Side-chain requirements of a minibinder against a PIN domain-containing protein

A surface that mixes exposed hydrocarbon with positive charge poses a double problem, since a binder must cover the nonpolar groups while leaving the charged ones solvated or paired. The target here, a PIN domain-containing protein from Comamonadaceae, presented such a site to an 82-residue helical minibinder. All structures and changes in binding were computed, and none was confirmed by measurement.

Target sequence: MHPLVLDTNIVLDLLVFQDPAIGPLHLAINRGDLDWIATIGMRDELKRVLTYPAIITRLEKRAIQETHGTRLDPASAALQQFDALSRMLPAPGKAPVTCRDPDDQIFIDLAVAHQAMLLSKDRAVLCMKKRLLALSVIVSSAPIYESSGHR

Starting binder sequence: SEEADREIDALEDEMKELFKEVGMALEDPNLTPEDRRALEEMPALFLEHLIELQAALKADDVERGRAVYEDFRTRYLAKMPR

Computed backbone of the complex, before any changes:
Amino acid sequence: MHPLVLDTNIVLDLLVFQDPAIGPLHLAINRGDLDWIATIGMRDELKRVLTYPAIITRLEKRAIQETHGTRLDPASAALQQFDALSRMLPAPGKAPVTCRDPDDQIFIDLAVAHQAMLLSKDRAVLCMKKRLLALSVIVSSAPIYESSGHR
Amino acid sequence: SEEADREIDALEDEMKELFKEVGMALEDPNLTPEDRRALEEMPALFLEHLIELQAALKADDVERGRAVYEDFRTRYLAKMPR
């Protein structure tokens, strides 16, 4: 089981958008091949992002498609999934490297503390790939890409 | 080297492109149990090879990276439904 840290955009792909391309990541977490670790600060960021109008619109659209008007709180459902799938850990100290995007630092700090794989699409994180690899952190853009075959 | 880094990153991207097909294949309602089992092993296969590819990147070893990719591609093709 390898420790895994997900930035907020990857968590949205996993828990909100449910694109078929995310299925293999979800399966790896459920099989125990990856140990998804997180902190309360990461949960708080997700909770905040779930209030954004664009995210609310997507949650409401999916609720209508799945159940005709019966949706109590889709943001709470996503947070419940976060709590069920991730393992909550204490916030670590700052890593010996600093990301130029301060919003990404909390993910880097946890990944360095646990020698985790860090999935992110943020260029500010990806440009640090070799520095983080020297700290035993594997950085990758998610193995999830847009899967729709538009004609 | 910068060239080695670019090539190993390109191999990672190729592995990711192959891996995207697993997600789509798992949605087929007509999968046999055998095909489903093979597809469900793919995330572990991908993870193993991603770790090895990153080790090649750390070592600046393009030939090692190519060998990792070719092994992944071979085992991937053996597991994908026809």
């Amino acid at each position: 089981m390898h420790p895994l840290v997900l930035d907020t955009n990857i968590v949205l792909d996993l828990l909100v958008f449910q694109d078929p391309a995310i299925g293999p990541l979800h399966l790896a977490i459920n099989r125990g091949d990856l140990d998804w670790i997180a902190t309360i600060g990461m949960r708080d960021e997700l909770k905040r992002v779930l209030t954004y109008p664009a995210i609310i619109t997507r949650l409401e659209k999916r609720a209508i498609q799945e159940t005709h008007g019966t949706r109590l709180d889709p943001a709470s459902a996503a947070l419940q999934q976060f709590d069920a799938l991730s393992r909550m850990l204490p916030a670590p100290g700052k890593a010996p490297v600093t990301c130029r995007d301060p919003d990404d630092q909390i993910f880097i700090d946890l990944a360095v503390a646990h020698q985790a794989m860090l999935l992110s699409k943020d260029r500010a994180v990806l440009c640090m790939k070799k520095r983080l690899l020297a700290l035993s952190v594997i950085v990758s853009s998610a193995p999830i890409y847009e899967s729709s075959g538009h004609r | 080297s910068e060239e080695a880094d670019r090539e190993i990153d390109a191999l990672e991207d190729e592995m990711k492109e192959l891996f995207k097909e697993v997600g789509m294949a798992l949605e087929d309602p007509n999968l046999t149990p055998e095909d489903r089992r093979a597809l469900e092993e793919m995330p572990a296969l991908f993870l193993e090879h991603l770790i090895e590819l990153q080790a090649a990147l750390k070592a600046d070893d393009v030939e090692r990276g190519r060998a990792v990719y070719e092994d992944f591609r071979t085992r991937y093709l053996a597991k994908m439904p026809r």

In the starting model, binder helix 1 formed salt bridges from Asp5 to target Lys130 and from Asp9 and Glu12 to target Lys129. Helix 2 supplied most of the packing, against target residues including Leu27, Leu34, Met117, Leu133 and Ile138. Each mutant was built on and compared with the current lead, initially this design.

1. After Met24→Asn and Gln54→Glu, the interface was predicted to be far less stable. Binder position 24 had no steady target contact in either form. Glu54 still packed against target Ile138 and added a salt bridge to target Lys129, while binder Glu40 paired with target Arg31. These gains did not explain the decline.

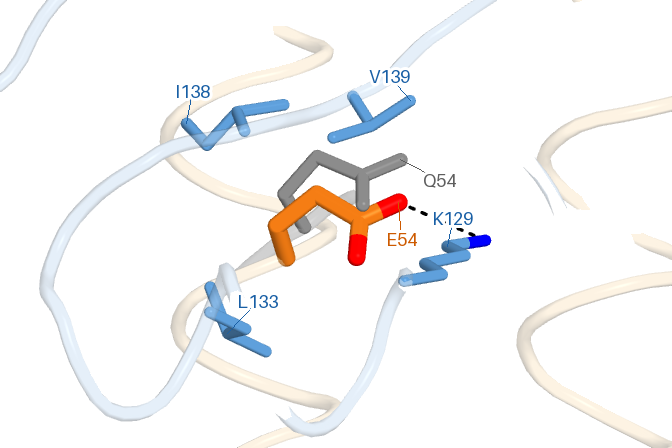
Gln54→Glu, with the old side chain gray, the new one orange, and target Lys129, Leu133, Ile138 and Val139 blue. The close-ups each come from a single predicted structure, whose polar contacts are dashed; some don't hold up in repeat predictions, and the text doesn't count them.

2. The predicted effect of Asp9→Leu, Gly23→Asn and Ile51→Met was to weaken binding greatly, and no reliable pose emerged. Leucine could not keep Asp9's salt bridge to target Lys129, and flexible methionine replaced a branched side chain that had rested on target His2 and Ile138. Either change, or the added bulk near target Pro20 and Pro24, may have contributed.

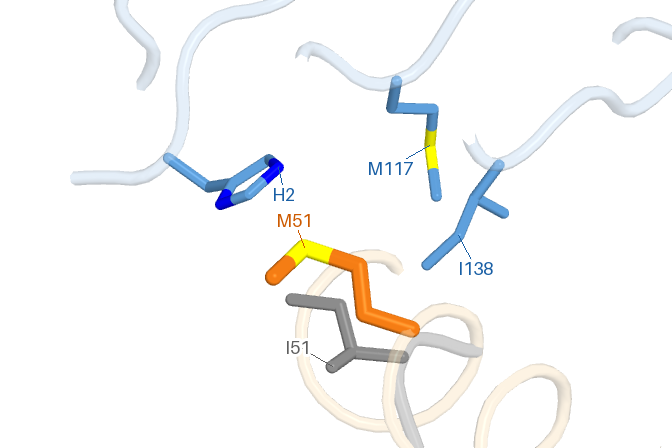
Ile51→Met beside target His2, Met117 and Ile138.

3. With the current lead as the baseline, Glu12→Leu and Glu17→Lys sharply lowered predicted affinity. The binder could not be placed with confidence. Its Glu17 had made no steady contact, whereas Glu12 had paired with target Lys129, suggesting that the lost salt bridge mattered, although both swaps also made the binder less negative.

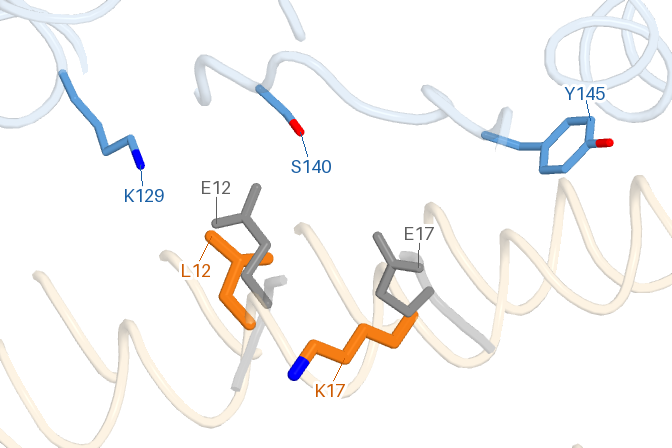
Glu12→Leu and Glu17→Lys with target Lys129, Ser140 and Tyr145.

4. The modelled interface after Asp9→Gln, Gly23→Trp and Gln54→Tyr was far less stable. Trp23 covered target Pro20 and Pro24, and Tyr54 packed more broadly and hydrogen-bonded to target Lys129, but Gln9 only grazed that lysine. Binder Lys16, Glu27 and Lys58 lost their contacts with target Ser140, Pro20 and Leu133, respectively, so the large rings may have displaced existing interactions.

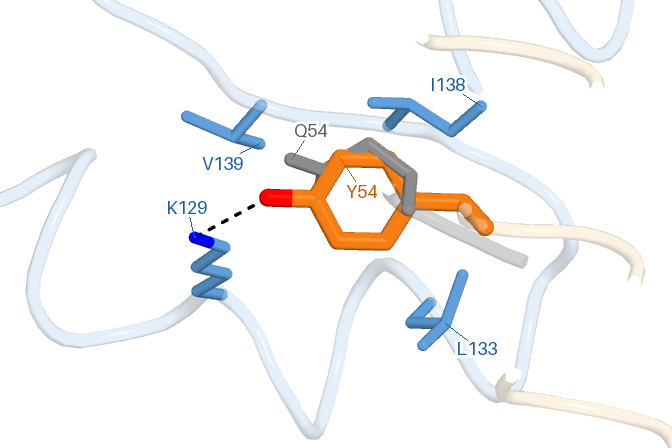
Gln54→Tyr among target Lys129, Leu133 and Ile138.

5. Glu40→Arg and Pro43→Lys were predicted to weaken binding severely, leaving the pose uncertain. Both original residues had packed against target Leu27, and Pro43 also against target Pro24 and Ala28. Long cationic side chains probably suited neither this nonpolar patch nor the neighbouring target Arg31.

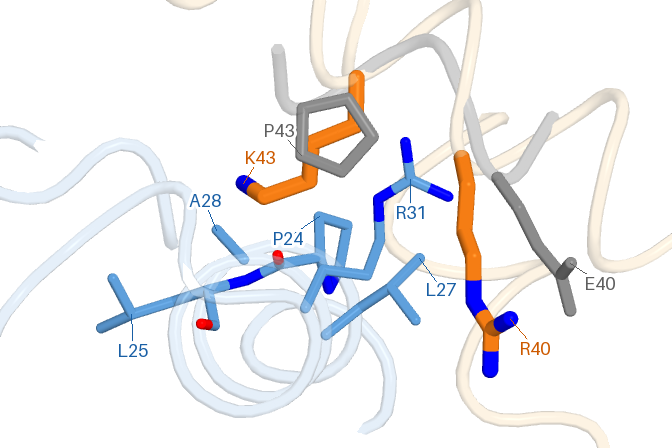
Pro43→Lys and Glu40→Arg, laid onto the earlier design's pose, with target Pro24, Leu27, Ala28 and Arg31.

6. Relative to the current lead, Lys16→Tyr, Lys20→Met and Glu27→Tyr greatly lowered computed affinity. Binder Lys16 had hydrogen-bonded to target Ser140, Glu27 had lain against target Pro20, and Lys20 had only brushed the surface. Without a dependable model of the mutant complex, the cause remained unclear.

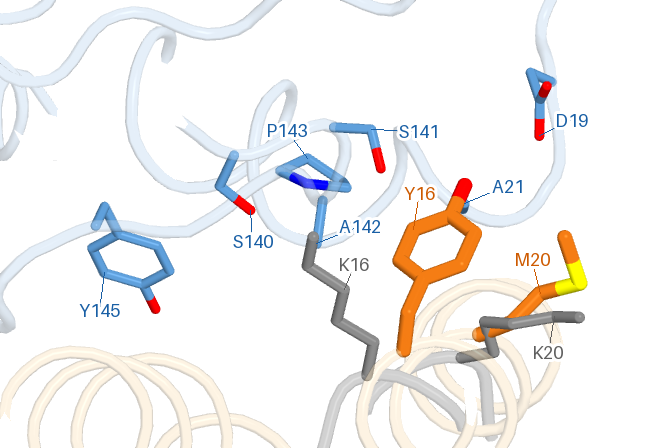
Lys16→Tyr and Lys20→Met near target Ser140, Ala142, Pro143 and Tyr145.

7. After Glu40→Trp and Leu57→Trp, the interface was expected to be much less stable, and its geometry was unresolved. The replaced residues had met target Leu27 and Leu133 toward opposite ends of binder helix 2. An indole ring at either end may have been too large to let the helix lie flat.

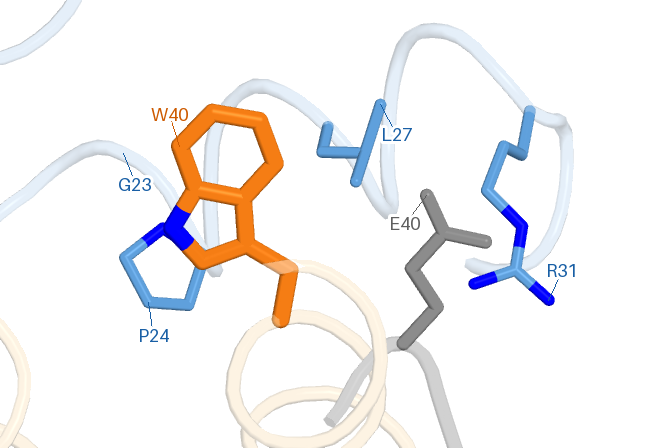
Glu40→Trp beside target Pro24, Leu27 and Arg31.

8. What Lys20→Phe, Gly23→Val and Gln54→Phe did to predicted binding was weaken it. Yet each found nonpolar partners: Phe20 met target Tyr145, Val23 met target Ala21 and Pro24, and Phe54 spread from target Ile138 to Lys129 and Leu133. Broader packing was therefore no guarantee of improvement, and the contacts left the loss unexplained.

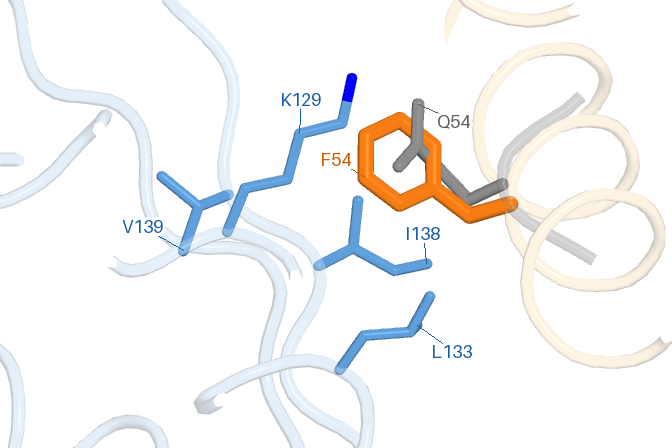
Gln54→Phe among target Lys129, Leu133 and Ile138.

9. Against the current lead, Lys16→Pro and Gln54→Asn lowered predicted affinity. Asn54 preserved the contact with target Ile138, while Pro16 packed against target Ala142 and Tyr145 but lost the hydrogen bond to target Ser140. Proline lacks a backbone amide hydrogen and may also have distorted binder helix 1.

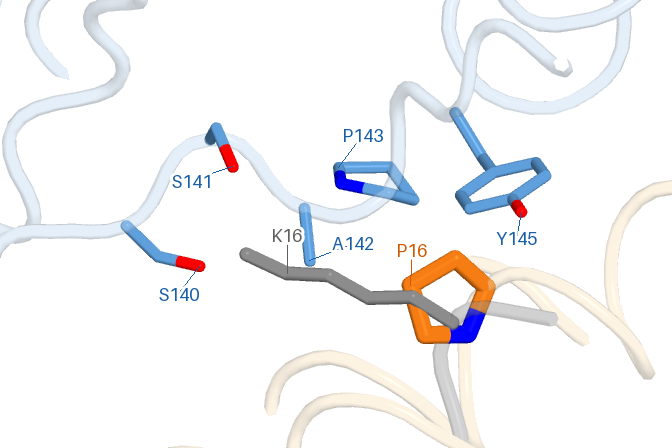
Lys16→Pro near target Ser140, Ala142 and Tyr145.

10. The modelled interface after Lys16→Leu and Glu27→Asp was plausibly less stable. Asp27 stayed against target Pro20, but Leu16 exchanged target Ser140 and Ala142 for Pro143, which binder Phe46 no longer reached. A new salt bridge from binder Asp60 to target Lys130 apparently did not compensate.

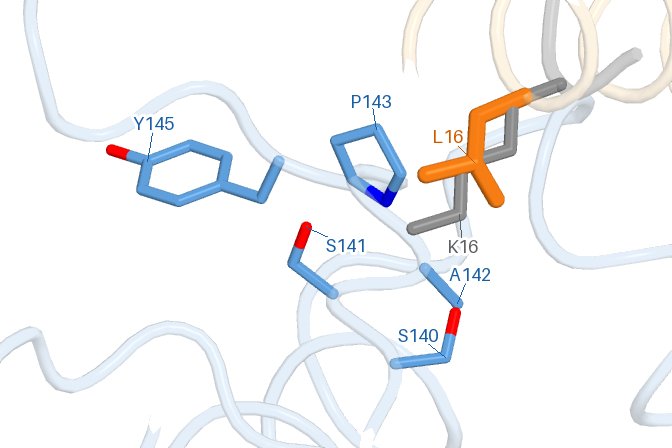
Lys16→Leu near target Ser140, Ala142 and Pro143.

11. The computed effect of Asp13→Glu and Phe19→Gln was to weaken binding. Binder position 13 remained without steady contact. Phe19 had covered target Pro24 and Pro143, whereas Gln19 hydrogen-bonded to target Tyr145. The pose shifted, with contacts both gained and lost, perhaps because a polar amide was a poor partner for the proline rings.

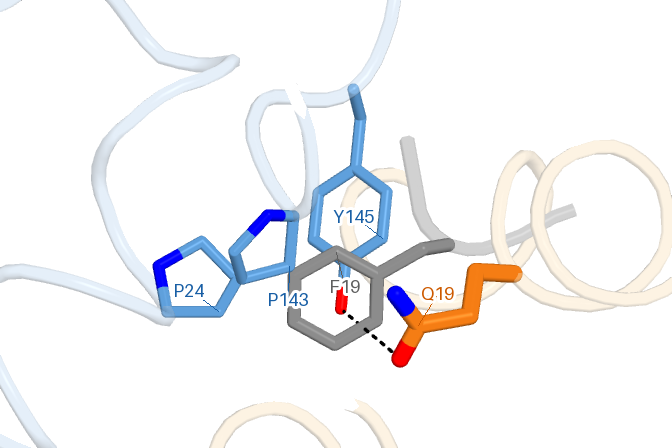
Phe19→Gln with target Pro24, Pro143 and Tyr145.

12. Compared with the current lead, Leu57→Met and Lys58→Ile lowered expected affinity steeply and gave no trustworthy pose. Both original side chains had packed against target Leu133, the lysine presumably through its methylene groups. Since both replacements were nonpolar, hydrophobicity alone seemed insufficient here.

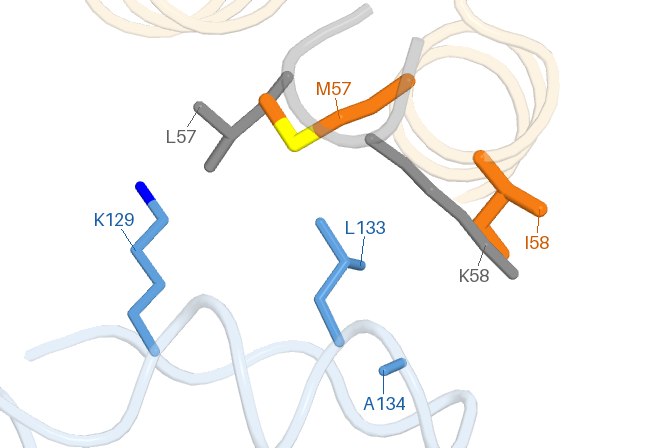
Leu57→Met and Lys58→Ile beside target Lys129, Leu133 and Ala134.

13. After Val22→Gln and Glu40→Pro, the predicted interface was far less stable, with the binder's placement in doubt. Val22 had only skimmed target Pro24, while Glu40 had rested on target Leu27. Proline may have lacked the reach for that contact or disturbed the helical backbone.

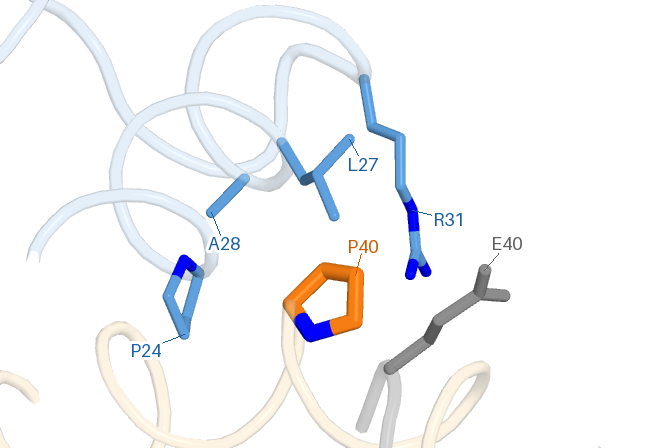
Glu40→Pro near target Pro24, Leu27 and Arg31.

14. What Met42→Val and Gln54→Asn did to predicted binding was strengthen it, and this mutant became the current lead. Binder position 42 had no steady target contact before or after, and Asn54 met target Ile138 as glutamine had, so the contacts offered no explanation. Asn54 had also appeared in mutant 9, which pointed to Pro16 as the likelier liability there.

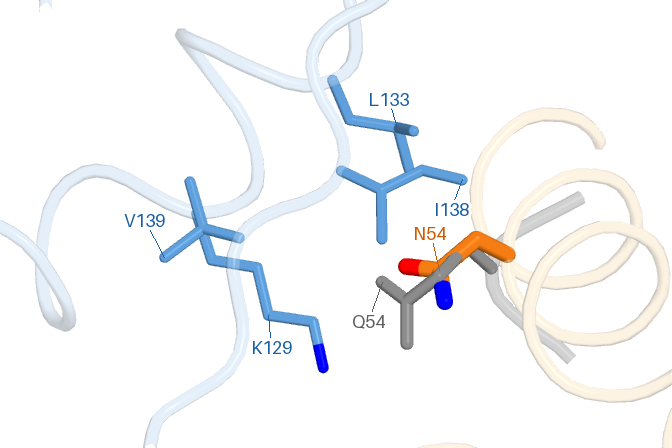
Gln54→Asn among target Lys129, Leu133 and Ile138.

15. With the new lead as the baseline, Gly23→Tyr and Glu40→Lys greatly lowered predicted affinity. Tyr23 lay across target Pro20, Gly23 and Pro24, but binder Val22, Glu27 and Pro43 lost their packing on those prolines, as though the ring had wedged the surfaces apart. Lys40 retained a backbone hydrogen bond to target Arg31 but left target Leu27.

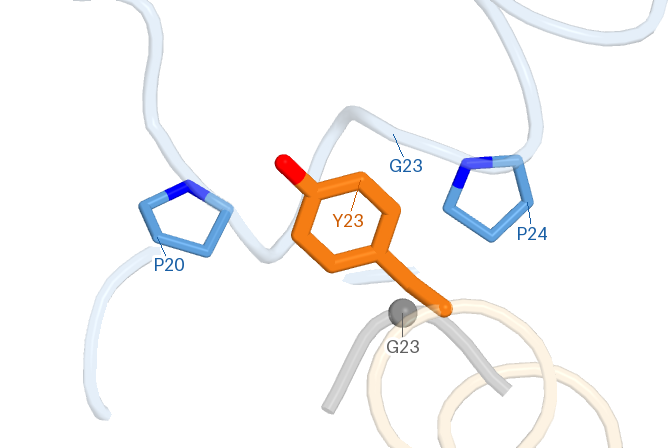
Gly23→Tyr on the binder, beside target Pro20, Gly23 and Pro24.

16. The modelled interface after Glu7→Gln and Phe19→Leu was plausibly more stable, and both swaps were carried forward. Binder position 7 made no steady contact either way. Phe19 had by then spanned target Pro24, Pro143 and Ile144, of which Leu19 kept only Pro24. Unlike the earlier glutamine, leucine preserved nonpolar character, but the reduced contact did not itself explain the gain.

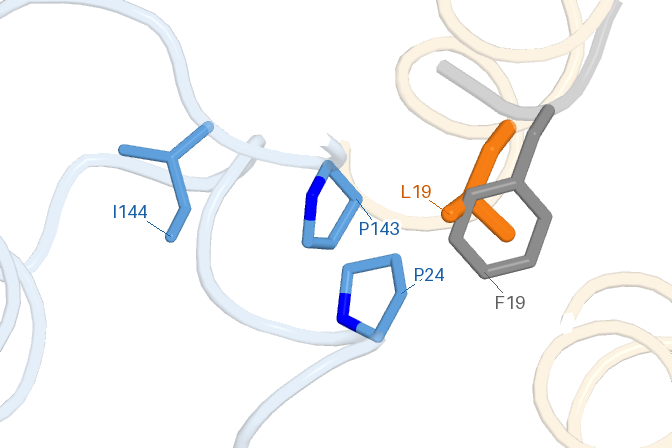
Phe19→Leu with target Pro24, Pro143 and Ile144.

17. Asp5→Arg and Lys58→Ile were computed to weaken binding drastically, and no credible pose resulted. Arginine replaced the salt-bridge partner of target Lys130 with a like charge, probably creating repulsion. Ile58 again altered a residue that had met target Leu133, although neither this mutant nor mutant 12 isolated its effect.

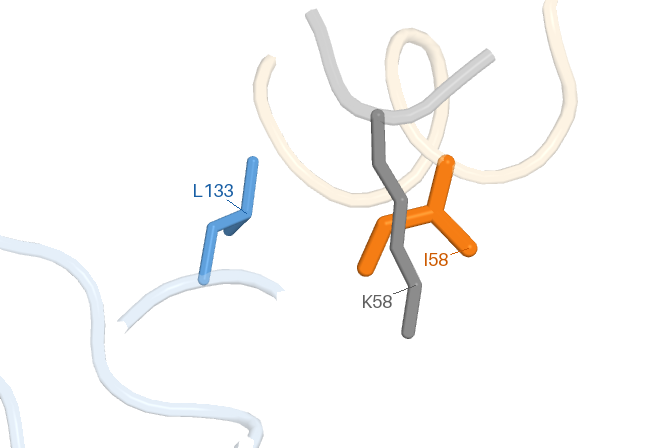
Lys58→Ile beside target Leu133.

18. Relative to the current lead, Glu12→Asp, Lys20→Arg and Asn54→Trp sharply lowered expected affinity, and the complex could not be modelled confidently. Shorter aspartate may have missed Glu12's salt bridge to target Lys129 and hydrogen bond to target Ser140, while tryptophan may have crowded target Ile138. Binder Lys20 had made only glancing contact.

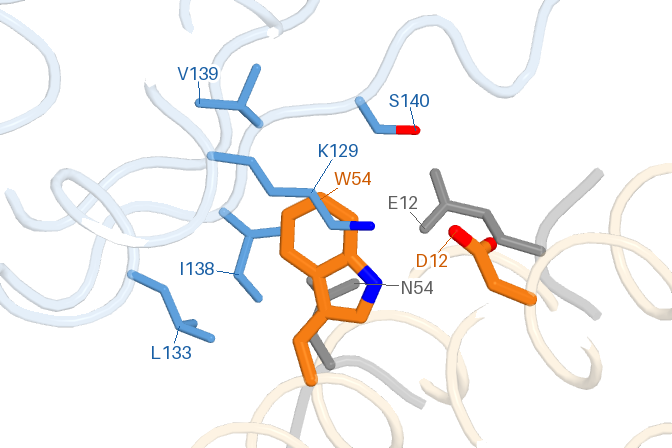
Asn54→Trp and Glu12→Asp with target Lys129, Ile138 and Ser140.

19. After Asp13→Glu, Lys16→Gly and Phe46→Leu, the interface was predicted to be more stable, and all three swaps were kept. Glu13 made no steady contact, and Gly16 gave up hydrogen bonds to target Ser140 and Ser141. Leu46, however, reached target Pro143, where the current lead's phenylalanine had no steady contact. The pose shifted, bringing binder Leu26 and Glu27 onto target Ile22 and binder Glu40 onto target Arg31. The smaller side chains may together have allowed closer seating.

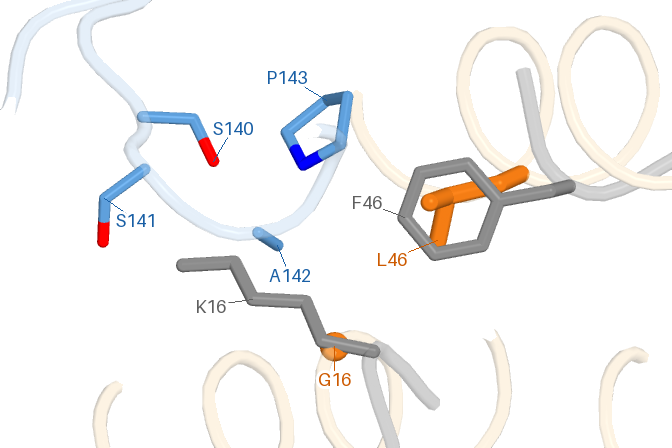
Lys16→Gly and Phe46→Leu near target Ser140, Ser141, Ala142 and Pro143.

Mutant 19 was the best design overall, with a confidently modelled interface and far better predicted binding than the start. It carried Glu7→Gln, Asp13→Glu, Lys16→Gly, Phe19→Leu, Met42→Val, Phe46→Leu and Gln54→Asn.

Final binder sequence: SEEADRQIDALEEEMGELLKEVGMALEDPNLTPEDRRALEEVPALLLEHLIELNAALKADDVERGRAVYEDFRTRYLAKMPR

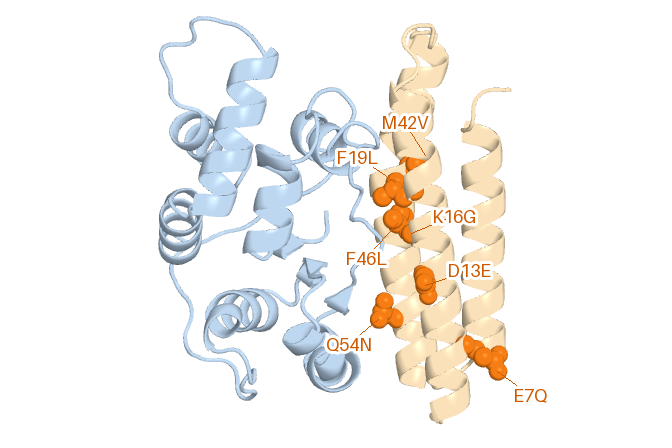
The final complex, with the target pale blue, the binder pale orange, and side chains that differ from the start as orange spheres.

Because swaps always came in groups, preferences at single positions remained inferences. The predictions favored a largely aliphatic binder face, with Leu19, Val22, Leu26 and Pro43 around target Pro24, and Leu46, Leu47 and Leu50 over the patch formed by target Leu34, Met117 and Pro143. Further along helix 2, Ile51 and a compact Asn54 met target Ile138, while Leu57 and Lys58 covered target Leu133. Around this core they favored acidic side chains, with binder Asp5, Glu12 and Glu40 pairing with target Lys130, Lys129 and Arg31, respectively.

The predictions disfavored mutants that removed, shortened or reversed those acids, enlarged binder Gly23, or replaced binder Leu57 or Lys58. They also went against those with an aromatic ring at binder position 54, a polar amide at 19, or tyrosine, leucine or proline at 16, where glycine was accommodated. On the whole, they favored moderately sized nonpolar side chains bordered by well-placed carboxylates over added aromatic bulk.